Student: A lone tryptophan sits among the arginines and aliphatic side chains of this site on a MarR family transcriptional regulator from Chloroflexota.

The target sequence is: MAQDSIAKTDTQDHIRMWRSFLETHSTVVKYLERRMQEQHSLPLAWWDVLQQLADDPEGRLRMGDLADSVLLTRSGITRLVDRMIVAGLVAREPCPGDRRGYYAVITQLGRDTIEKVGPDHSKDAWEIFLGHITEEEADVLGKVFNRVLTASR

The starting antibody Fv is: VH: QVQLVQSGAEVKKPGSSVKVSCKASGGTPGIYVLNWVRQAPGQGLEWMGGILNLFGRANYAQKFQGRVTITADKSTSTAYMELSSLRSEDTAVYYCARLTIFESEDVTGTMVWGQGTTVTVSS VL: QSVLTQPPSASGTPGQRVTISCSGSSSNIGILLVNWYQQLPGTAPKLLIYDDDERPSGVPDRFSGSKSGTSASLAISGLQSEDEADYYCAAGGDEPGTIVFGGGIKLTVL

Co-folded model of the target and the binder:
């Protein structure tokens, strides 16, 4: 009786937390996308690609690895990268020793775009999310997210 | 629906310069490249260069590098192509063409052309 | 240097299906999107096909694009006399943010 009531209450709290997580994510992404479009006419998905490429020490990723690493655009990544190549933000290079593989490579214009957009994006991320959590909460969230992501790999 | 209107025909002497304008009206905000393409009499289309509206970065065909300058003025929605050291073989119709790279509607990937500007280079 | 090669001319009779080719390389057509343009005599070019195989609004479905390897094709079914025009393929060049046009092909409708 009491143990069943406690378990049922914990399940309700976990469902509520889960729904809040999904809603928070959706709200934050919508806010950041709107802000970046307003300030820089840059899609947030394009920023995601540029940041993933720039985070690599050589500024490049195989297309499969890029598709796996982007946070916002999973379907249509090839078309999106094609557009970014036309814009001059990304180049495509053959993989040595793999005739079917290609690298997506960030260009200097892509790096200049990160440099111009990055400060505003960081400010917006602070305003909508990071500025609302304590250092202790951020540490706990980081550990929780890392555990979940590690288990799902 | 974006429309591109170019400046009028010009007659120039060898060694001079020409500056053609291309004014955009209509359309919605987005990412686009404003291209310049020329066509000599009886010949095919030849890309000269284009300017990306993100940060105003211009790219040029190797053949025209050093002779062509492409600029844009956001306040007037007008792009310019200036070709220097004109020769008789620069006689052509010059087109601007706007390639939409990203927009909020089904116009992404499409290109709209201006009416063309005839430049005649003669002694 | 990036080059797109098209035959100089093609012909057909009304009602036929014709295919217009555009040959490139692994560095352009092989990895980049191809557009097709129609130019009627005395007019500016008009977009006919974009992103390899997409039709803009107002282009009849008898026009279709396709790509295989380093080659792109424009097919015109149910050929009509008003289809007599010059047709150009285009793709990105060797450098990001650049464009290369094919030499163009004159289609004659007999």
């Amino acid at each position: 009786m009491a143990q069943d009531s406690i378990a049922k209450t914990d399940t309700q709290d976990h469902i509520r937390m889960w729904r809040s997580f999904l809603e928070t994510h959706s709200t934050v992404v919508k806010y950041l996308e709107r802000r970046m479009q307003e300030q820089h006419s840059l899609p947030l998905a394009w920023w995601d690609v540029l940041q993933q490429l720039a985070d690599d020490p050589e500024g490049r990723l195989r297309m499969g690895d890029l598709a796996d690493s982007v946070l916002l655009t999973r379907s249509g990544i090839t078309r999106l990268v094609d557009r970014m190549i036309v814009a001059g933000l990304v180049a495509r290079e053959p993989c040595p020793g793999d005739r079917r593989g290609y690298y997506a490579v960030i260009t200097q214009l892509g790096r200049d775009t990160i440099e111009k957009v990055g400060p505003d994006h960081s400010k917006d991320a602070w305003e909508i999310f990071l500025g609302h959590i304590t250092e202790e909460e951020a540490d706990v969230l980081g550990k929780v997210f890392n555990r979940v992501l590690t288990a799902s790999r | 629906q974006v429309q591109l209107v170019q400046s009028g025909a010009e007659v120039k002497k060898p060694g001079s310069s020409v500056k053609v304008s291309c004014k955009a009206s209509g359309g919605t905000p987005g990412i686009y490249v404003l291209n310049w393409v020329r066509q000599a009499p009886g010949q095919g289309l030849e890309w000269m260069g284009g300017i990306l509206n993100l940060f105003g970065r211009a790219n040029y065909a190797q053949k025209f590098q050093g002779r062509v300058t492409i600029t844009a003025d956001k306040s007037t929605s007008t792009a310019y192509m200036e070709l220097s050291s004109l020769r008789s073989e620069d006689t052509a119709v010059y087109y601007c063409a706007r390639l939409t790279i990203f927009e909020s509607e089904d116009v992404t990937g499409t290109m709209v052309w201006g009416q063309g500007t005839t430049v005649t280079v003669s002694s | 240097q990036s080059v797109l090669t098209q035959p100089p001319s093609a012909s057909g009779t009304p009602g036929q299906r014709v295919t217009i080719s555009c040959s490139g390389s692994s560095s352009n057509i092989g990895i980049l999107l191809v557009n097709w343009y129609q130019q009627l005599p005395g007019t500016a070019p008009k977009l006919l096909i974009y992103d390899d195989d997409e039709r803009p609004s107002g282009v009849p479905d008898r026009f279709s694009g396709s790509k295989s390897g380093t080659s792109a094709s424009l097919a015109i079914s149910g050929l009509q006399s008003e289809d007599e025009a010059d047709y150009y393929c285009a793709a990105g060049g060797d450098e990001p943010g650049t464009i290369v046009f094919g030499g163009g092909i004159k289609l004659t409708v007999l």

How should I read the designs?

Tutor: All structures and binding effects here are computed, and none is measured. H: and L: mark the antibody's heavy and light chains, while target residues have no prefix. Numbering is sequential along each chain. The parent sequence is the best design so far.

Student: What does H:Phe55Leu/H:Phe102Tyr do?

Tutor: Computed binding goes up sharply, making this the parent sequence. In CDR-H2, H:Leu55 keeps the old ring's contacts with Thr113 and Lys116 and adds Leu109. Its neighbour H:Leu54 gains Leu89 and a backbone hydrogen bond with Lys116. In CDR-H3, H:Tyr102 keeps Pro43 and reaches the tryptophan, Trp46. Leucine may fit the helix better, but the two replacements share the credit.

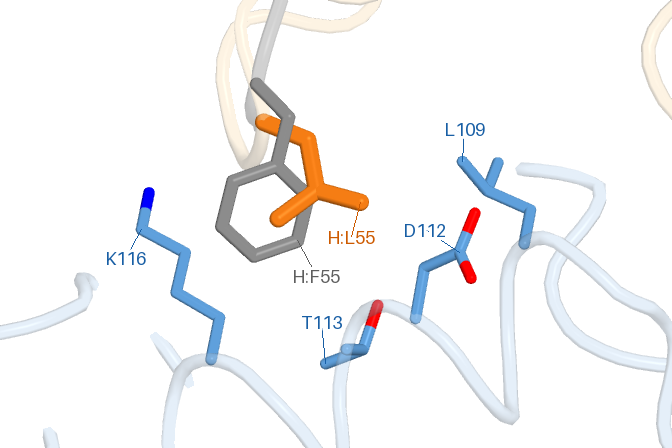
H:Phe55Leu is shown with the old side chain gray, the new one orange, and target residues Leu109, Asp112, Thr113 and Lys116 blue. Throughout, dashed lines are the polar contacts of just the one model drawn; only those that persist from model to model count as bonds in the text.

Student: How about H:Ile31Leu/H:Leu52Ser?

Tutor: The predicted effect is negative, so the parent sequence stays. In CDR-H1, H:Leu31 holds Trp46 but gives up Pro43, while H:Ser52 loses leucine's light touch on Ala87 and Leu109. Thinner hydrophobic coverage is a plausible cause.

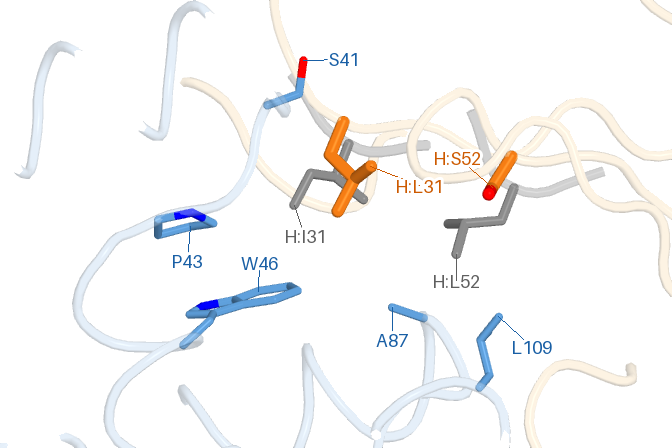
H:Ile31Leu/H:Leu52Ser is shown with Pro43, Trp46, Ala87 and Leu109.

Student: And H:Leu54Trp/L:Gly97Ala?

Tutor: Computed binding goes down steeply, and no reliable binding arrangement emerges. In the parent sequence, H:Leu54 rests against Leu42 and Leu89, and L:Gly97 in CDR-L3 grazes Ile85, Val86 and Gly88. Either spot may lack room for more bulk.

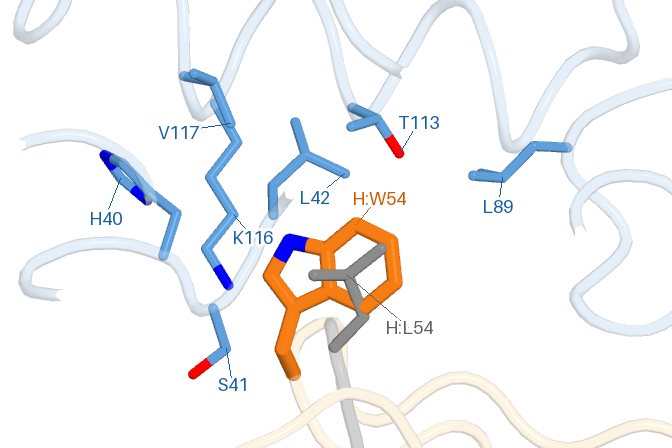
H:Leu54Trp is shown with His40, Leu42, Leu89 and Lys116.

Student: What happens with H:Leu54Phe/H:Leu55Glu?

Tutor: The predicted effect is strongly negative, and again the antibody cannot be placed with confidence. A rigid ring may crowd H:54, or glutamate may be poorly suited to covering Leu109 and Thr113 as leucine does.

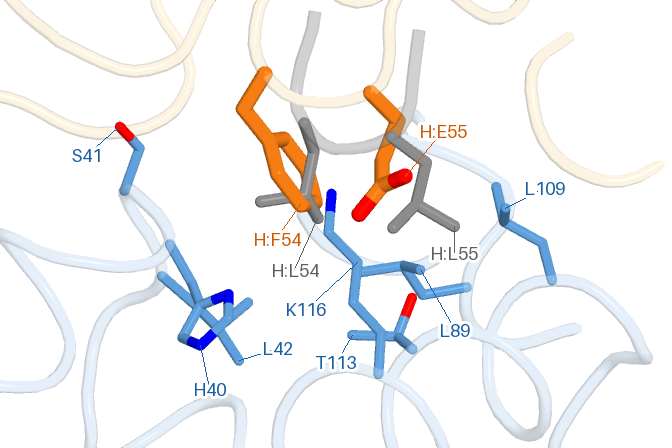
H:Leu54Phe/H:Leu55Glu appears with Leu42, Leu89, Leu109 and Thr113.

Student: What about H:Leu54Asp/H:Glu105Lys?

Tutor: Computed binding goes down. H:Asp54 hydrogen-bonds to Ser41 but abandons Leu42 and Leu89, and packing elsewhere on Trp46, Ala87 and Lys116 thins. The polar bond seems a poor trade for nonpolar contact. H:105 has no lasting contact either way, though its charge reversal could matter.

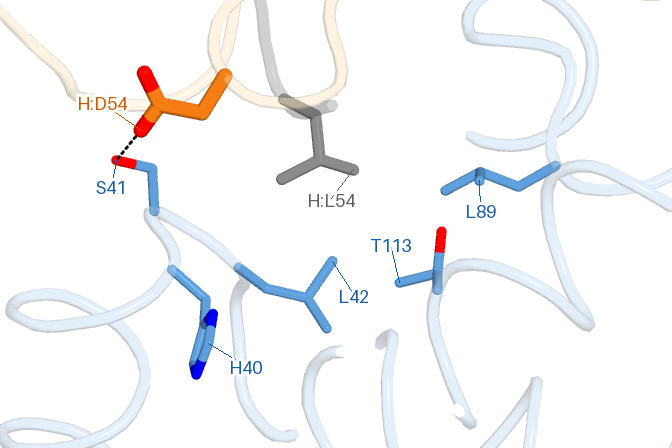
H:Leu54Asp is drawn with Ser41, Leu42 and Leu89.

Student: How does H:Tyr32Phe/H:Ile101Phe fare?

Tutor: Its predicted effect is positive, and it becomes the parent sequence. H:Phe101 meets the same Trp46, Arg83, Val86 and Ala87 as isoleucine, perhaps filling that patch more fully. H:32 makes no steady contact before or after, but could contribute indirectly. Elsewhere, L:Leu33 gains Arg79 and a backbone hydrogen bond with Asp82, while H:Tyr102 leaves Trp46.

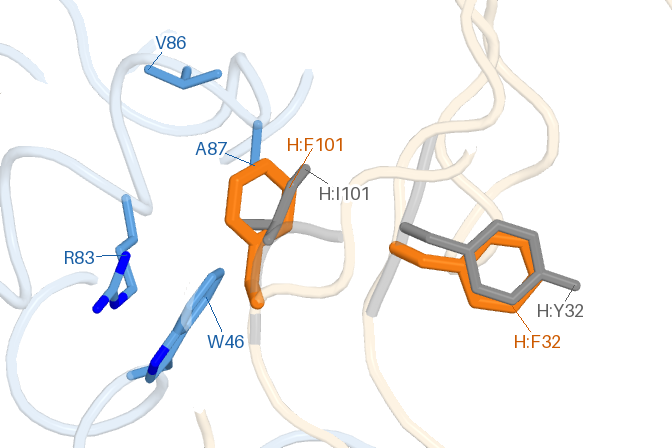
H:Tyr32Phe/H:Ile101Phe is shown with Trp46, Arg83, Val86 and Ala87.

Student: On the light chain, what does L:Leu32Tyr/L:Asp51Lys do?

Tutor: Computed binding goes down by a large margin. L:Asp51 in CDR-L2 forms a salt bridge with Arg83, whereas lysine puts a positive charge near Arg79 and is probably repelled. In CDR-L1, L:32 shifts from Arg92 to Ile85, and its neighbours lose contacts with Arg92, Arg79 and Asp82.

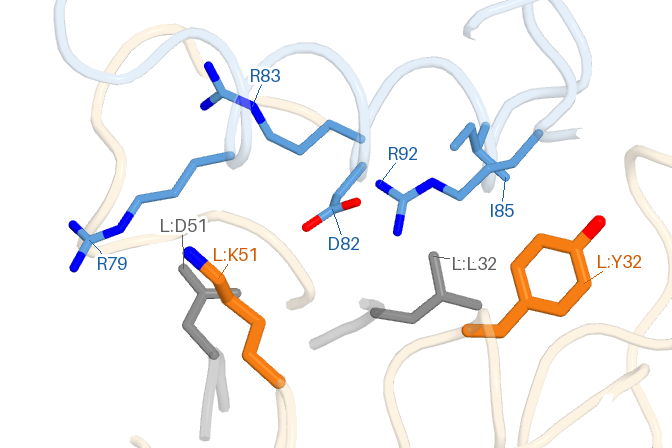
L:Leu32Tyr/L:Asp51Lys appears with Arg79, Arg83, Ile85 and Arg92.

Student: And L:Ser27Asp/L:Asp94Gln?

Tutor: That pair has a negative predicted effect. L:Ser27 has a backbone hydrogen bond with Arg92, and L:Asp94 brushes the same arginine, but neither new residue holds on to the target. L:Leu33 also loses its bond with Asp82, suggesting that these peripheral positions help seat the light chain.

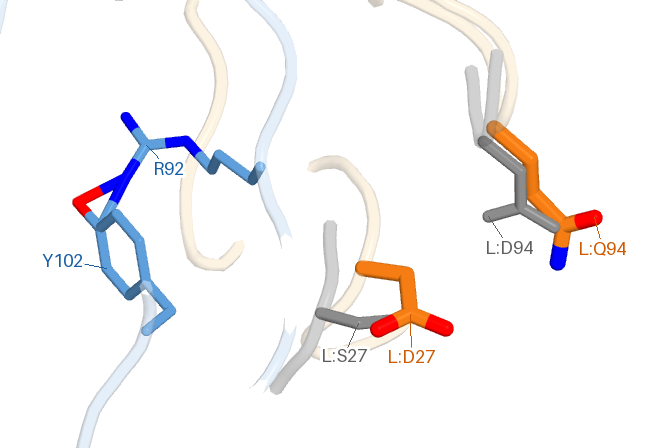
L:Ser27Asp/L:Asp94Gln is drawn with the target's Arg92 and Tyr102.

Student: What comes of H:Phe101Ser/L:Gly92Ser?

Tutor: Computed binding goes down. H:Ser101 offers a backbone hydrogen bond with Arg83 in place of the ring's broad packing. Its neighbours pick up Val86 and Arg83, apparently without making up the loss. L:92 only skims the target in either form.

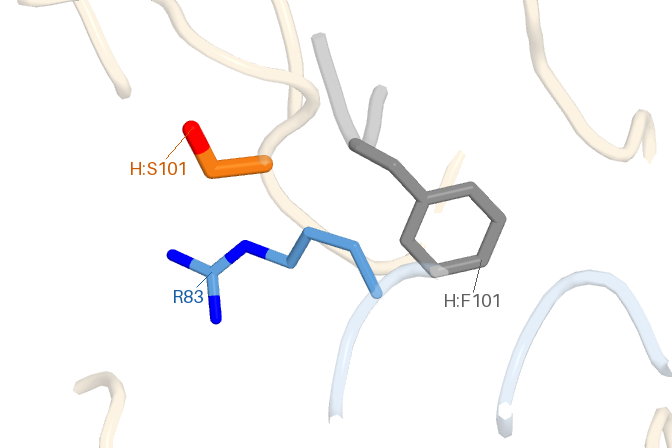
H:Phe101Ser is shown with Arg83, with the old binder laid onto the new pose.

Student: How about H:Leu52Phe/H:Leu55Trp?

Tutor: The predicted effect is negative. H:Phe52 presses more closely on Ala87, Leu89 and Leu109, and H:Trp55 adds Val117 and a hydrogen bond to Thr113. However, H:Leu54 loses its backbone bond with Lys116, and H:Arg57 its salt bridge with Asp112. The bigger rings may gain packing by displacing the loop's polar anchors.

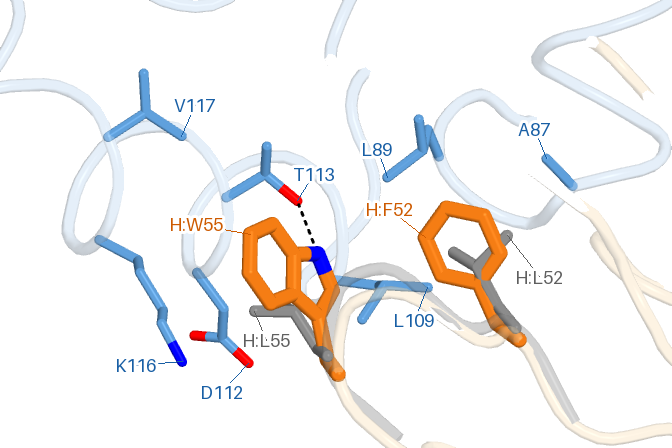
H:Leu52Phe/H:Leu55Trp appears with Leu89, Leu109, Asp112, Thr113 and Val117.

Student: What does H:Ile31Leu/H:Gly109Leu give?

Tutor: Computed binding goes up, and both replacements enter the parent sequence. In CDR-H3, H:Leu109 lies against Arg83, which glycine hardly reaches. H:Val107 gains a backbone hydrogen bond with that arginine. H:Leu31 keeps Trp46 but drops Leu42 and Pro43, with H:Glu103 taking up Pro43. Since H:Ile31Leu also occurs in a poorer design, H:Leu109 is the likelier contributor, though neither is tested alone.

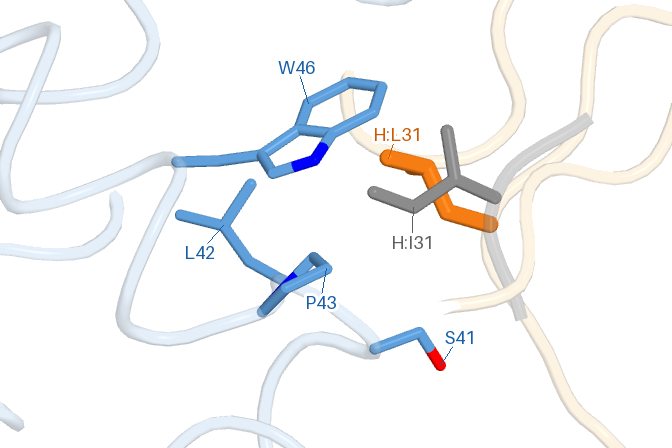
H:Ile31Leu is shown with Ser41, Leu42, Pro43 and Trp46.

Student: And H:Leu54Ile/L:Gly97Ser?

Tutor: Here the predicted effect is negative. H:Ile54 keeps His40 and the Lys116 bond, trading Thr113 for Leu42. L:Ser97 loses glycine's backbone-to-backbone hydrogen bond with Ile85, and light-chain contacts with Arg79 and Asp82 loosen. Glycine may permit a loop shape that serine disfavors.

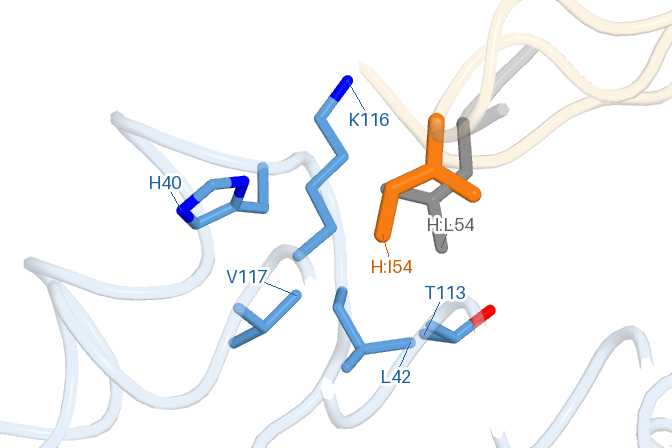
H:Leu54Ile is drawn with His40, Leu42, Thr113 and Lys116.

Student: What about L:Ile31Gln/L:Leu33Arg?

Tutor: Computed binding is essentially unchanged, so the parent sequence stays. L:Gln31 keeps Arg92 and hydrogen-bonds to the target's Tyr102. L:Arg33 exchanges the backbone bond with Asp82 for a salt bridge, but sits near Arg79, so attraction and repulsion may cancel.

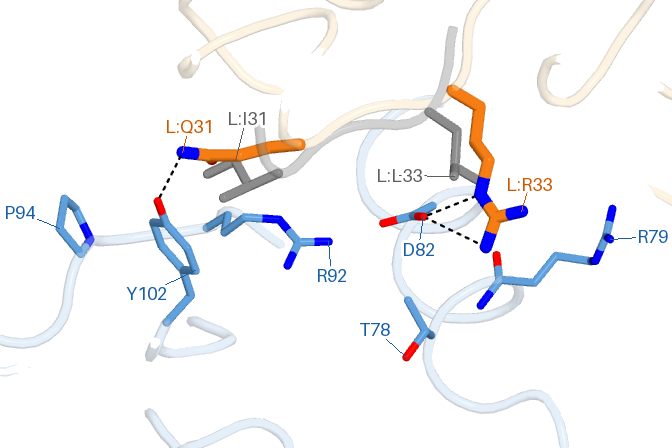
L:Ile31Gln/L:Leu33Arg appears with the target's Arg79, Asp82, Arg92 and Tyr102.

Student: How does L:Gly93Leu/L:Gly97Phe fare?

Tutor: It has a large negative predicted effect. The backbone bond at L:97 moves from Ile85 to Val86, and the light chain sheds contacts with Arg79 and Asp82. L:93 has no stable target contact either way. Bulky residues in place of these glycines plausibly reshape CDR-L3.

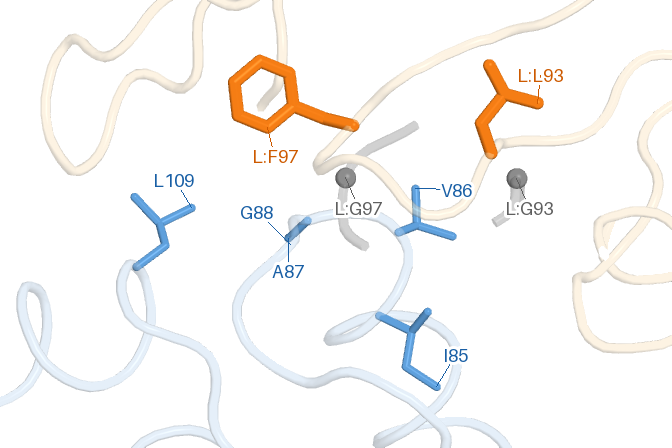
L:Gly93Leu/L:Gly97Phe is shown with Ile85, Val86 and Gly88.

Student: Which design comes out best overall?

Tutor: The one carrying H:Ile31Leu/H:Tyr32Phe/H:Phe55Leu/H:Ile101Phe/H:Phe102Tyr/H:Gly109Leu. Its predicted binding is far better than that of the starting antibody, and its interface is modelled with confidence.

Its sequence is: VH: QVQLVQSGAEVKKPGSSVKVSCKASGGTPGLFVLNWVRQAPGQGLEWMGGILNLLGRANYAQKFQGRVTITADKSTSTAYMELSSLRSEDTAVYYCARLTFYESEDVTLTMVWGQGTTVTVSS VL: QSVLTQPPSASGTPGQRVTISCSGSSSNIGILLVNWYQQLPGTAPKLLIYDDDERPSGVPDRFSGSKSGTSASLAISGLQSEDEADYYCAAGGDEPGTIVFGGGIKLTVL

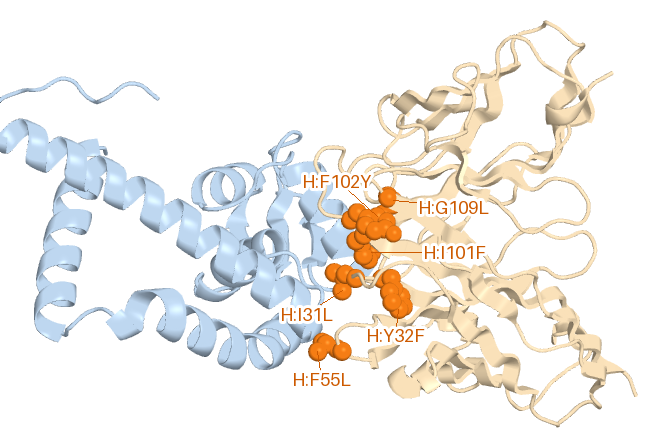
The whole final complex shows the target pale blue and the binder pale orange, with side chains that differ from the start as orange spheres.

Student: So what does this target want from a binder?

Tutor: The predictions favor nonpolar packing secured by polar anchors. On the heavy chain, that means phenylalanine at H:101 over Trp46, Arg83, Val86 and Ala87, with leucine at H:109 against Arg83 and an aliphatic side chain at H:31 on Trp46. Leucines suit H:54 and H:55 along the helix bearing Thr113 and Lys116, with H:Arg57 pairing with Asp112.

On the light chain, they favor acidic L:Asp51 and L:Glu54 facing the Arg79 and Arg83 patch, CDR-L1 contact with Arg92 and Asp82, and glycine at L:97 for the backbone bond with Ile85.

Because the replacements come in pairs, individual blame is uncertain. Still, the predictions argue against aromatic or acidic residues at H:54 and H:55, a small polar residue at H:101, positive charge at L:51, and adding a side chain at L:97.